# Substitutions in a minibinder against a NUDIX domain protein

The site on this alphaproteobacterial NUDIX domain-containing protein posed a problem of mixed chemistry. Lysines and arginines lay near acidic side chains, exposed backbone and small hydrophobic patches, so a binder had to pair charges and cover nonpolar surface without stranding polar groups. All structures were generated by modelling, and the effects on binding were computed from them rather than measured.

Target sequence: MRRGGTTRTSCGVVVSDGRQVLLGHATRSVLWDIPKGLAEAGEAFAAAARRELEEETGLRAPAETLHDLGVHAYLRGKDLALFAWRPESMPDPAGLHCRSMMRTPEGRWIPEFDRFAVLPWEEALTRVGRSMARVLAEVRDGPGWPFR

Starting binder, 94 residues: RALRAIFTSDRLEDAFEEILEDALDALEEERGSAVTEEEYDRAAEQFEEMLVISGYDLEFLEQYVNENKSDFIPDPGADRERYLEAFREAWRRR

Predicted complex (target, then binder):
């Protein structure tokens, strides 16, 4: 289990059945993203990933069902610690909700994700930012990817 | 950095960084050499001002970057305000 160090580490869950991936639409952006967030002080990366998944989608992944995909260079000064999770069935996007809120500059509270989609890999990779797409493609195509 | 202090969400900061890196990739491609730390800071500062001008509209910022590649990043010594005014005009016309 890896702890956050001097480099900021965002911890995320790739919710997938091997063909499709769960994304949320980042409120106020054109980009979509996986459920993820920074590890808190002293928090193991897997725990951070599970916490962010629940907060941002309502999904609860048992710790023993996460597959560690490693830590990847993501953005300047930020790494991405990823875990793969296959739910019993891919969720209906309409049944998900983001409980994690952020404050806008004008002072309103809005959710971090405002809607969800379950998409084939190729479409999902076109909806996320280029750095995220690179990392997701690396883990999907890498030898550690657990689902087919 | 002052821009990073104004984001209330790591996700929006990540989205901003994704957009910034697209512009810097275009610059690297145009000139054939890697961006220095100083160039990164200059571009980030320009993006911060553009974000404020647009009222934190990341969708518009992304569209502007897509249309202009690296052209909105001032060369060293250039008049930065002329670049910002061009952005303000684009924002007004949207």
């Amino acid at each position: 289990m890896r702890r956050g160090g001097t480099t900021r580490t965002s911890c995320g869950v790739v919710v997938s059945d091997g063909r499709q991936v769960l994304l949320g639409h980042a409120t106020r952006s054109v980009l979509w993203d996986i459920p993820k967030g920074l590890a808190e002080a002293g928090e193991a990366f897997a725990a951070a990933a599970r916490r962010e998944l629940e907060e941002e989608t309502g999904l609860r992944a048992p710790a023993e069902t996460l597959h560690d995909l490693g830590v990847h260079a993501y953005l300047r000064g930020k790494d991405l610690a990823l875990f793969a999770w296959r739910p019993e069935s891919m969720p209906d996007p309409a049944g998900l909700h983001c409980r994690s809120m952020m404050r806008t500059p004008e002072g309103r509270w809005i959710p971090e994700f405002d809607r969800f989609a379950v998409l084939p890999w190729e479409e999902a990779l076109t909806r996320v930012g280029r750095s995220m797409a690179r990392v997701l493609a690396e883990v999907r195509d890498g030898p550690g990817w657990p689902f087919r | 950095r002052a821009l990073r202090a104004i984001f209330t969400s790591d996700r929006l900061e990540d989205a901003f960084e994704e957009i910034l890196e697209d512009a810097l990739d275009a610059l690297e491609e145009e000139r054939g050499s890697a961006v220095t730390e100083e160039e990164y800071d200059r571009a980030a500062e320009q993006f911060e001002e553009m974000l404020v001008i647009s009222g934190y509209d990341l969708e518009f910022l992304e569209q502007y970057v897509n249309e202009n590649k690296s052209d909105f990043i001032p060369d060293p010594g250039a008049d930065r305000e002329r670049y910002l005014e061009a952005f303000r005009e684009a924002w007004r016309r949207r």

Each mutant was made from the running best, initially the starting binder, and compared with it. Substitutions were always in the binder, and the residues they contacted belong to the target.

## The start of helix 1 and its surroundings

The first mutant combined L12I in helix 1 with Y56Q in the loop before helix 3. L12 had rested on target M102, and Y56 on target P105. The modelled interface was essentially unchanged, and neither substitution was kept. Both new side chains retained those partners, suggesting that these contacts did not require one exact shape.

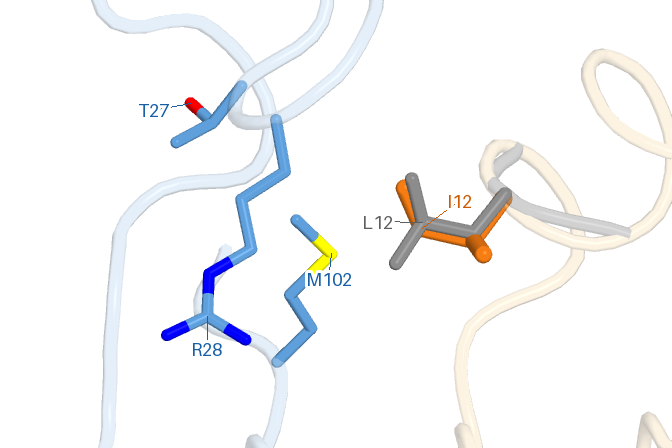
L12I near target T27, R28 and M102, with the old side chain in gray, the new one in orange and target residues in blue. Here and below, any dashes link polar atoms that lie close in one sampled model; only those that persist from model to model count as bonds in the text.

R11L and A15Q were both in helix 1. R11 had reached into an acidic pocket, pairing with target D33, E56 and E112, hydrogen-bonding to the I34 and K36 backbone and contacting A26 and F113, although it lay near the positive charge of K36. A15 had only grazed S29 and L31. This mutant was predicted to bind more tightly and became the running best. L11 lay against target A26, D33, E112 and F113, while Q15 contacted A26 and L31 and hydrogen-bonded to S29 and D33. Glutamine plausibly filled a polar gap that alanine had left open, but the pair could not separate its contribution from that of leucine.

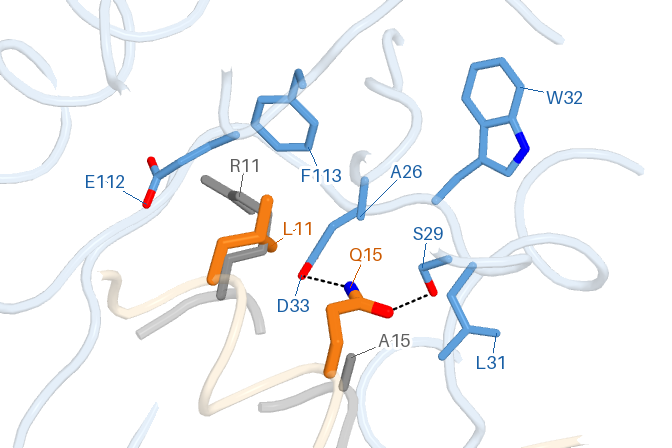
R11L and A15Q among target A26, S29, L31, D33, E112 and F113.

T8Q and S9W altered the loop entering helix 1, where T8 had hydrogen-bonded to the target R103 backbone and S9 had touched M102 and bonded to E112. Predicted binding stayed about level, leaving the running best in place. Q8 made no lasting contact, but W9 lay against target M102 and R103 and bonded to the M101 backbone, perhaps offsetting the losses.

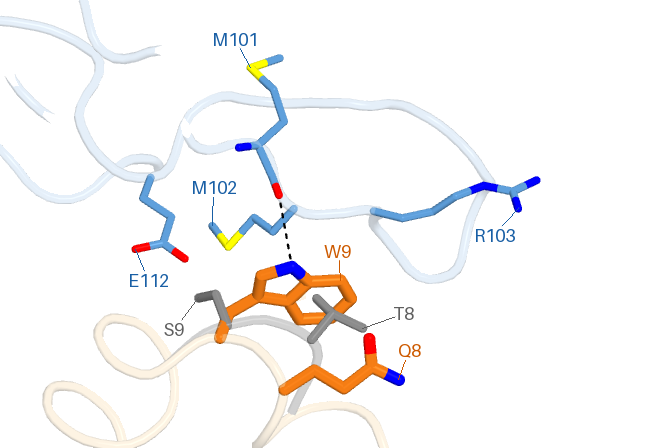
T8Q and S9W beside target M101, M102, R103 and E112.

S9Y was paired with D10V, at a helix 1 position that had contacted target L38. The modelled interface deteriorated sharply, and the pair was discarded. The binder shifted, Y9 merely brushed target residues 102 to 105, V10 had no steady partner, and binder L11 lost A26 and D33. Since tryptophan had been accommodated at position 9, bulk alone was an unlikely cause; removing an aspartate from this basic neighbourhood may have mattered more.

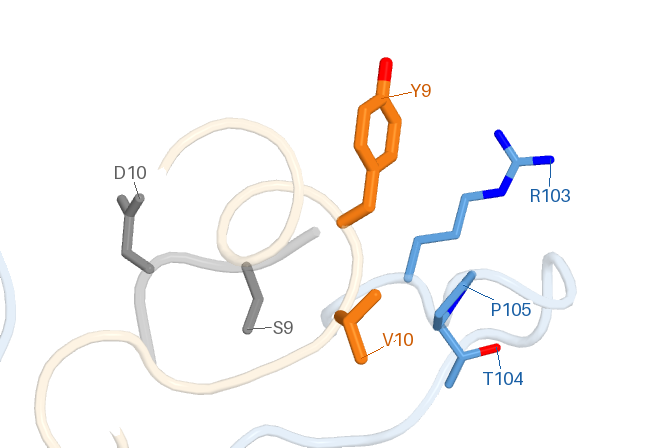
S9Y and D10V near target R103, T104 and P105, with the old binder superimposed on the new pose.

L11R restored arginine in place of the leucine touching target A26, D33, E112 and F113, while D22E lengthened a helix 1 acid paired with R130. There was no appreciable change in predicted binding, so L11 and D22 stayed. R11 regained its salt bridges, and E22 kept R130. Arginine's charge pairs may have been offset by the cost of burial near target K36. The result also pointed tentatively to A15Q as the source of the earlier gain.

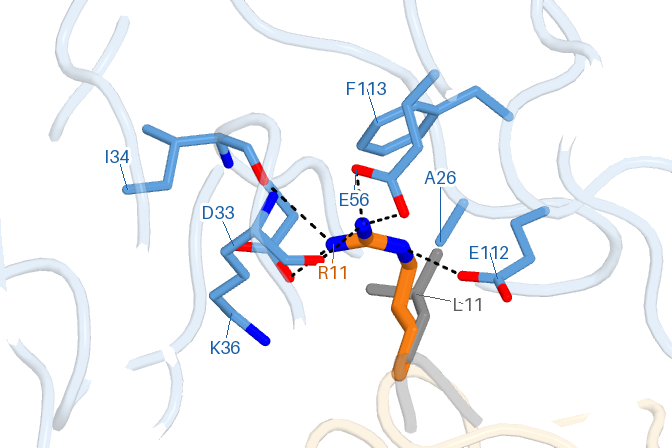
L11R among target A26, D33, K36, E56, E112 and F113.

E13P replaced a helix 1 glutamate paired with target R8, and E37K reversed a helix 2 charge that had scarcely reached target M1. The mutant was predicted to bind far more weakly and was dropped. P13 had no stable contact, K37 only skimmed target R3, and the binder moved, losing the hydrogen bonds of its T8 and S9. Proline, lacking an amide hydrogen, may have distorted the helix, although the charge reversal could also have contributed.

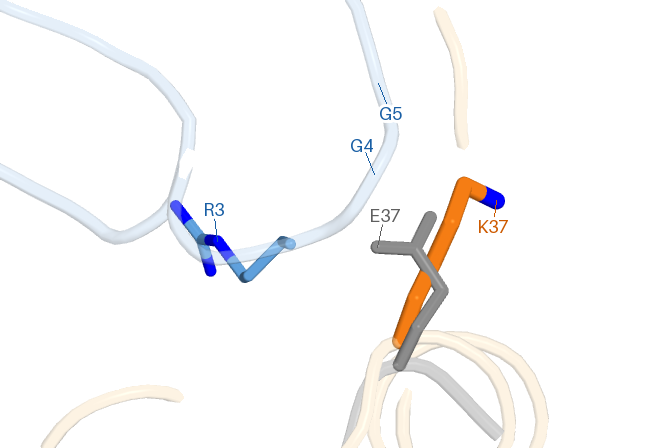
E37K near target R3, G4 and G5, with the old binder superimposed on the new pose.

## Helices 1 and 2 near target R76 and R130

E18L in helix 1 accompanied Y40D in helix 2. E18 had contacted target L75, G129 and S131 and hydrogen-bonded to the backbone of R130, S131 and M132; Y40 had leaned on R76. A large deterioration of the modelled interface followed, and the running best stood. L18 touched only target L31 and G129, while D40 contacted R2 and paired with R3. Exposed amide groups at the start of a helix suit a carboxylate, and leucine could not satisfy them, which probably contributed to the loss.

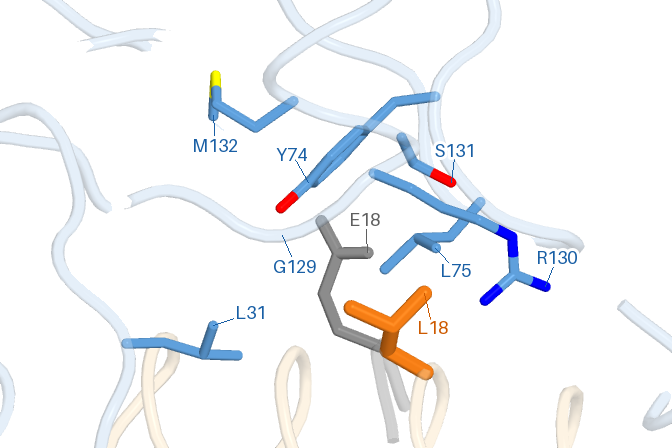
E18L near target L31, L75, G129, R130, S131 and M132.

Q15R and E18Q changed the glutamine bonded to target S29 and D33 and the glutamate bonded to the R130–M132 backbone. Predicted binding was weaker, and both were rejected. R15 contacted target S29 and the R28 backbone but no longer D33. Q18 kept backbone bonds to R130 and S131 and bonded to the S131 side chain, but lost M132. A neutral amide seemed only a partial replacement for the carboxylate, though the loss could have arisen at either position.

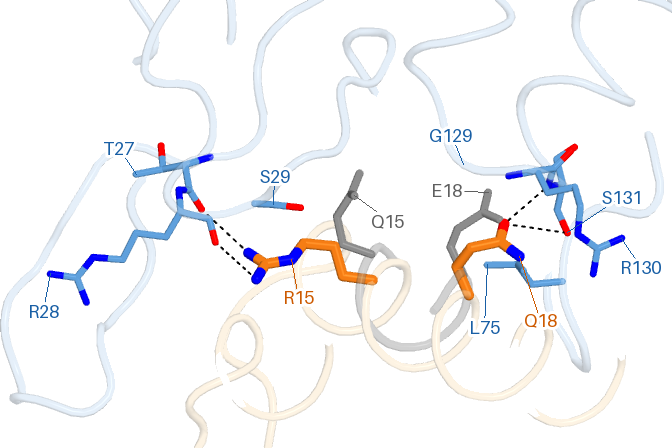
Q15R and E18Q with target R28, S29, L75, G129, R130 and S131.

E13A and D25E involved helix 1 acids paired with target R8 and R130, respectively. The modelled interface neither improved nor deteriorated noticeably, and the running best was retained. E25 preserved its salt bridge, whereas A13 made no steady contact. The pairing with R8 thus appeared dispensable, which suggested that the E13P/E37K mutant had suffered from something beyond losing it.

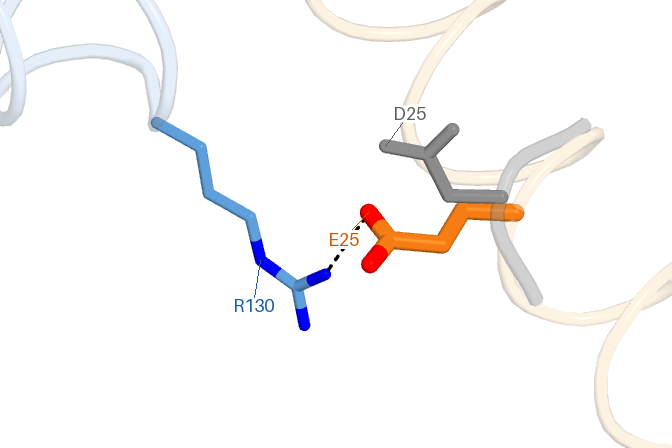
D25E beside target R130.

E17Y replaced a helix 1 glutamate lying on target L75, and Y40R replaced the tyrosine against R76. The modelled interface improved, and both substitutions entered the running best. Y17 still contacted L75, and R40 lay against R76 despite their like charges; binder E21 lost its bond to the R76 backbone. These contacts did not readily explain the gain. An aromatic ring may have covered the leucine better than glutamate had, but neither substitution was tested alone.

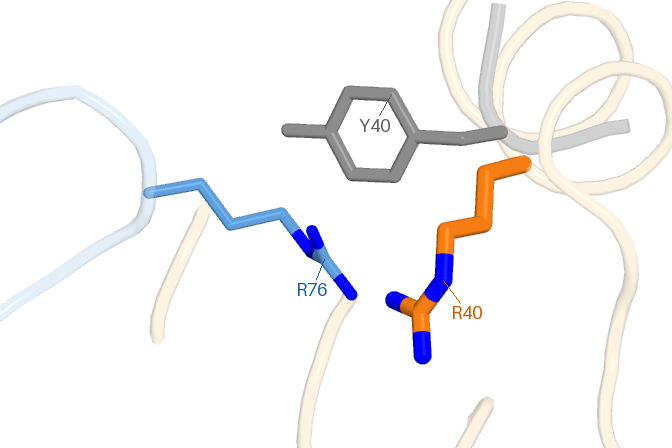
Y40R beside target R76.

## The flanking loops and helix 3

S9N was combined with L58I in helix 3. S9 had engaged target M102 and E112, while L58 had rested on S29 and formed a main-chain hydrogen bond with R28. Much weaker binding was predicted, and the mutant was set aside. N9 kept both partners, but I58 hardly reached R28, and binder T8 and Q15 lost their bonds to target R103 and D33. Beta-branched isoleucine may have fitted poorly where the two backbones met, although an effect of asparagine could not be excluded.

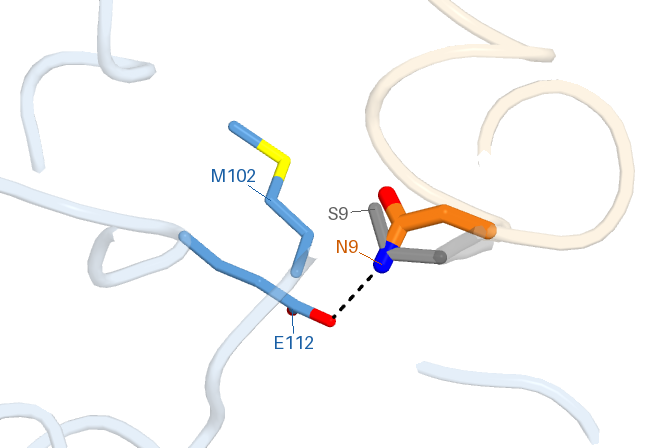
S9N with target M102 and E112.

Y56I and L58M replaced the tyrosine covering target T104 and P105 and the leucine at R28 and S29. The modelled interface deteriorated, so neither was adopted. M58 preserved the leucine's contacts, but I56 touched only P105, and binder E59 and Q15 lost bonds to target R28 and D33. As glutamine had earlier been tolerated at position 56, losing the ring was an incomplete explanation; the pair may have subtly displaced the start of helix 3.

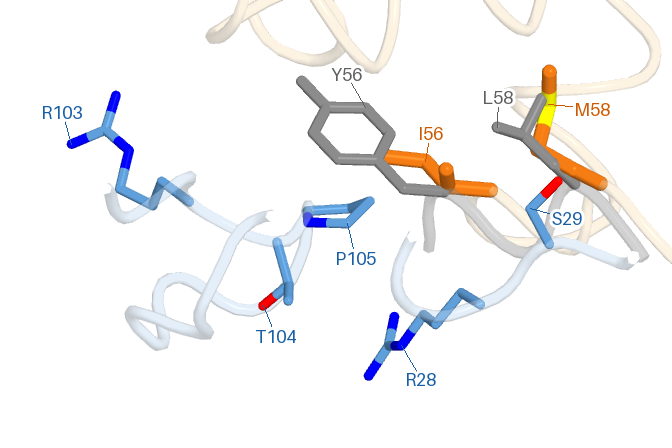
Y56I and L58M near target R28, S29, R103, T104 and P105.

## The central face of helix 1

L12Q changed the leucine on target M102, and E18D shortened the glutamate at the R130–M132 backbone. This mutant was predicted to bind much more weakly and was not kept. Q12 retained M102 and gained a bond to the target R103 backbone, but D18 touched only G129. Aspartate had the same charge as glutamate yet apparently lacked the reach.

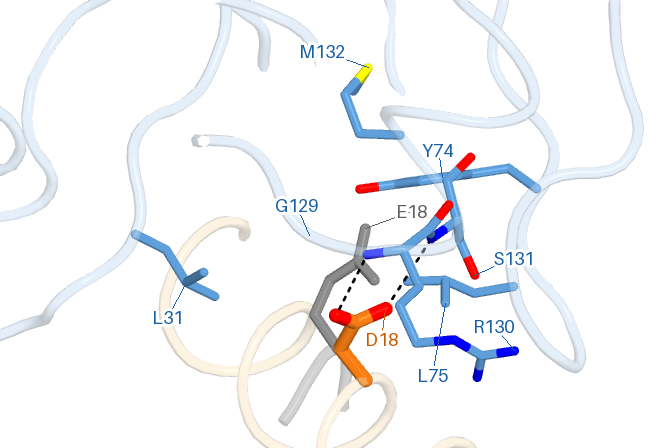
E18D near target L75, G129, R130, S131 and M132.

D14F and D22Q each removed an acid. D14 had paired with target K36 and K78 and contacted L75, while D22 had paired with R130. The prediction was for weaker binding, and the running best remained. F14 lay among target S10, K36, L38, Y74 and K78, and Q22 touched R130 and bonded to its backbone. The added nonpolar contact seemingly did not repay the lost salt bridges.

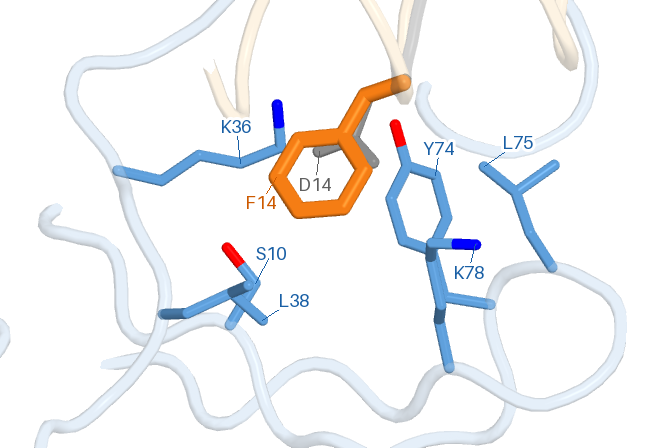
D14F among target S10, K36, L38, Y74, L75 and K78.

E13K reversed a charge then paired with target R8 and K78, while E18W put an indole at the R130–M132 backbone. The modelled interface deteriorated greatly, and both were discarded. K13 sat near the like charge of R8. W18 spread across target L31, D33, Y74, L75, G129 and M132 and bonded to Y74 and S131, but the backbone bonds were gone. Broad contact apparently could not compensate for their loss together with the new repulsion.

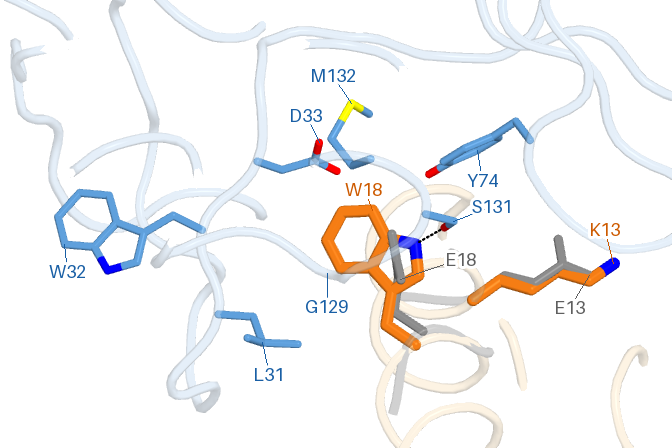
E13K and E18W, shown with target L31, D33, Y74, G129, S131 and M132.

L11F enlarged the leucine against target A26, D33, E112 and F113, and E18D again shortened the backbone-bound glutamate. Predicted binding fell steeply, and the pair was rejected. F11 lost A26 and reached target K36 and E56, while D18 touched G129 and bonded to S131 without restoring the backbone bonds. Because E18D had already appeared in a large loss, phenylalanine could not be judged separately.

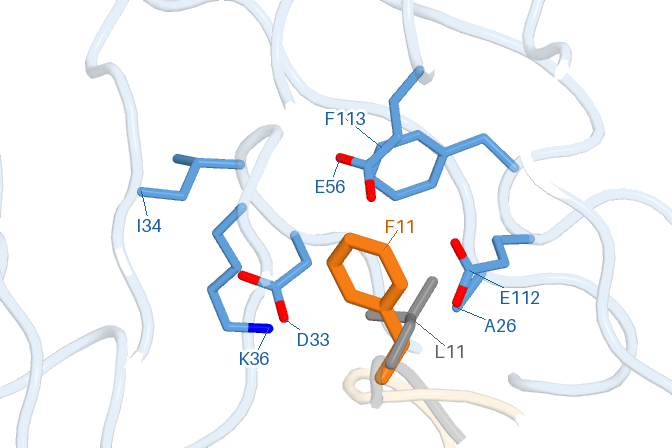
L11F among target A26, D33, K36, E56, E112 and F113.

E18T was paired with Y56W, replacing the glutamate at the R130–M132 backbone and the tyrosine over target T104 and P105. The mutant was expected to bind far more weakly and was dropped. W56 extended its contact to R103, but T18 touched only L31. Threonine was probably too short to reach the amide groups.

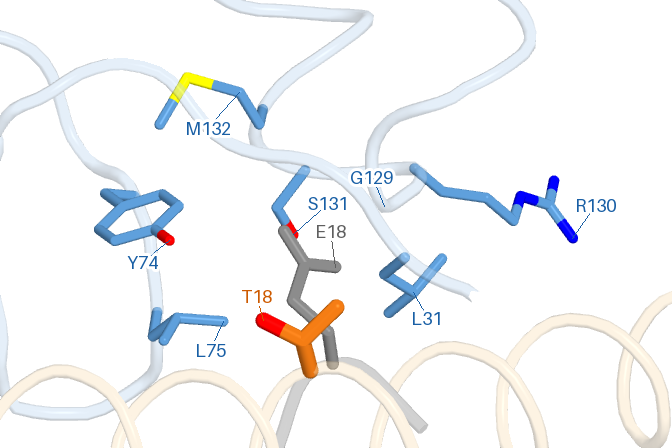
E18T near target L31, G129, R130, S131 and M132.

L11A and I19S reduced the helix 1 side chains that had contacted the target's A26/F113 pocket and L31, respectively. The modelled interface deteriorated severely, and neither was carried forward. A11 retained only D33, S19 had no persistent partner, and binder Q15 lost target A26. The likely cost was an underfilled pocket, an uncovered L31, or both.

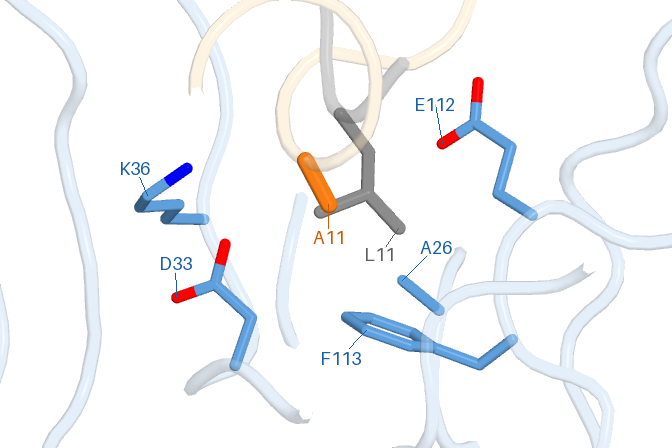
L11A with target A26, D33, K36, E112 and F113.

## The assembled interface

The best design overall carried R11L, A15Q, E17Y and Y40R. It was predicted to bind more tightly than the starting binder, and its interface was modelled with confidence.

Final binder: RALRAIFTSDLLEDQFYEILEDALDALEEERGSAVTEEERDRAAEQFEEMLVISGYDLEFLEQYVNENKSDFIPDPGADRERYLEAFREAWRRR

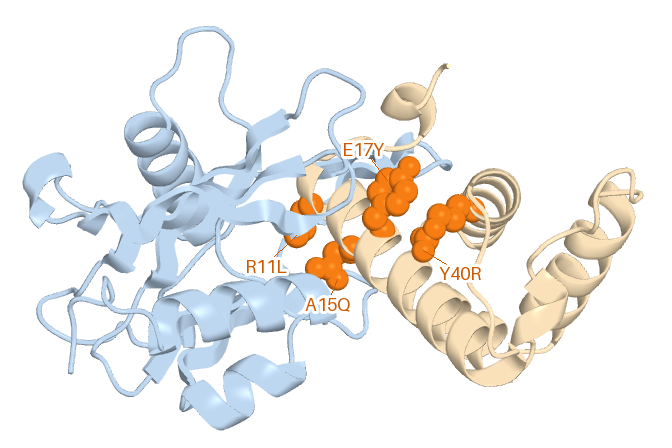
The whole final complex, with the target in pale blue, the binder in pale orange and side chains differing from the start as orange spheres.

Because substitutions came in pairs, preferences at single positions remained inferences. The predictions most consistently favored glutamate at binder position 18, with the charge and length to meet the target R130–M132 backbone. Every mutant that replaced it had weaker predicted binding, with the mildest loss in the one carrying glutamine.

Elsewhere on helix 1, they favored leucine or arginine filling the pocket at position 11, glutamine at 15 bonding to target S29 and D33, and a hydrophobic residue at 19 over L31. Acids were preferred at 10 and 14 near target K36 and K78, and either acid served at 22 and 25 opposite R130. Binder Y17 and R40 were favored as a pair, as was retaining L58 beside target R28 and S29. Binder positions 8, 9, 12, 13 and 56 accepted some variation.

The predictions argued against proline or lysine at binder position 13, shrinking positions 11 and 19 together, and trading well-placed carboxylates for hydrophobic bulk.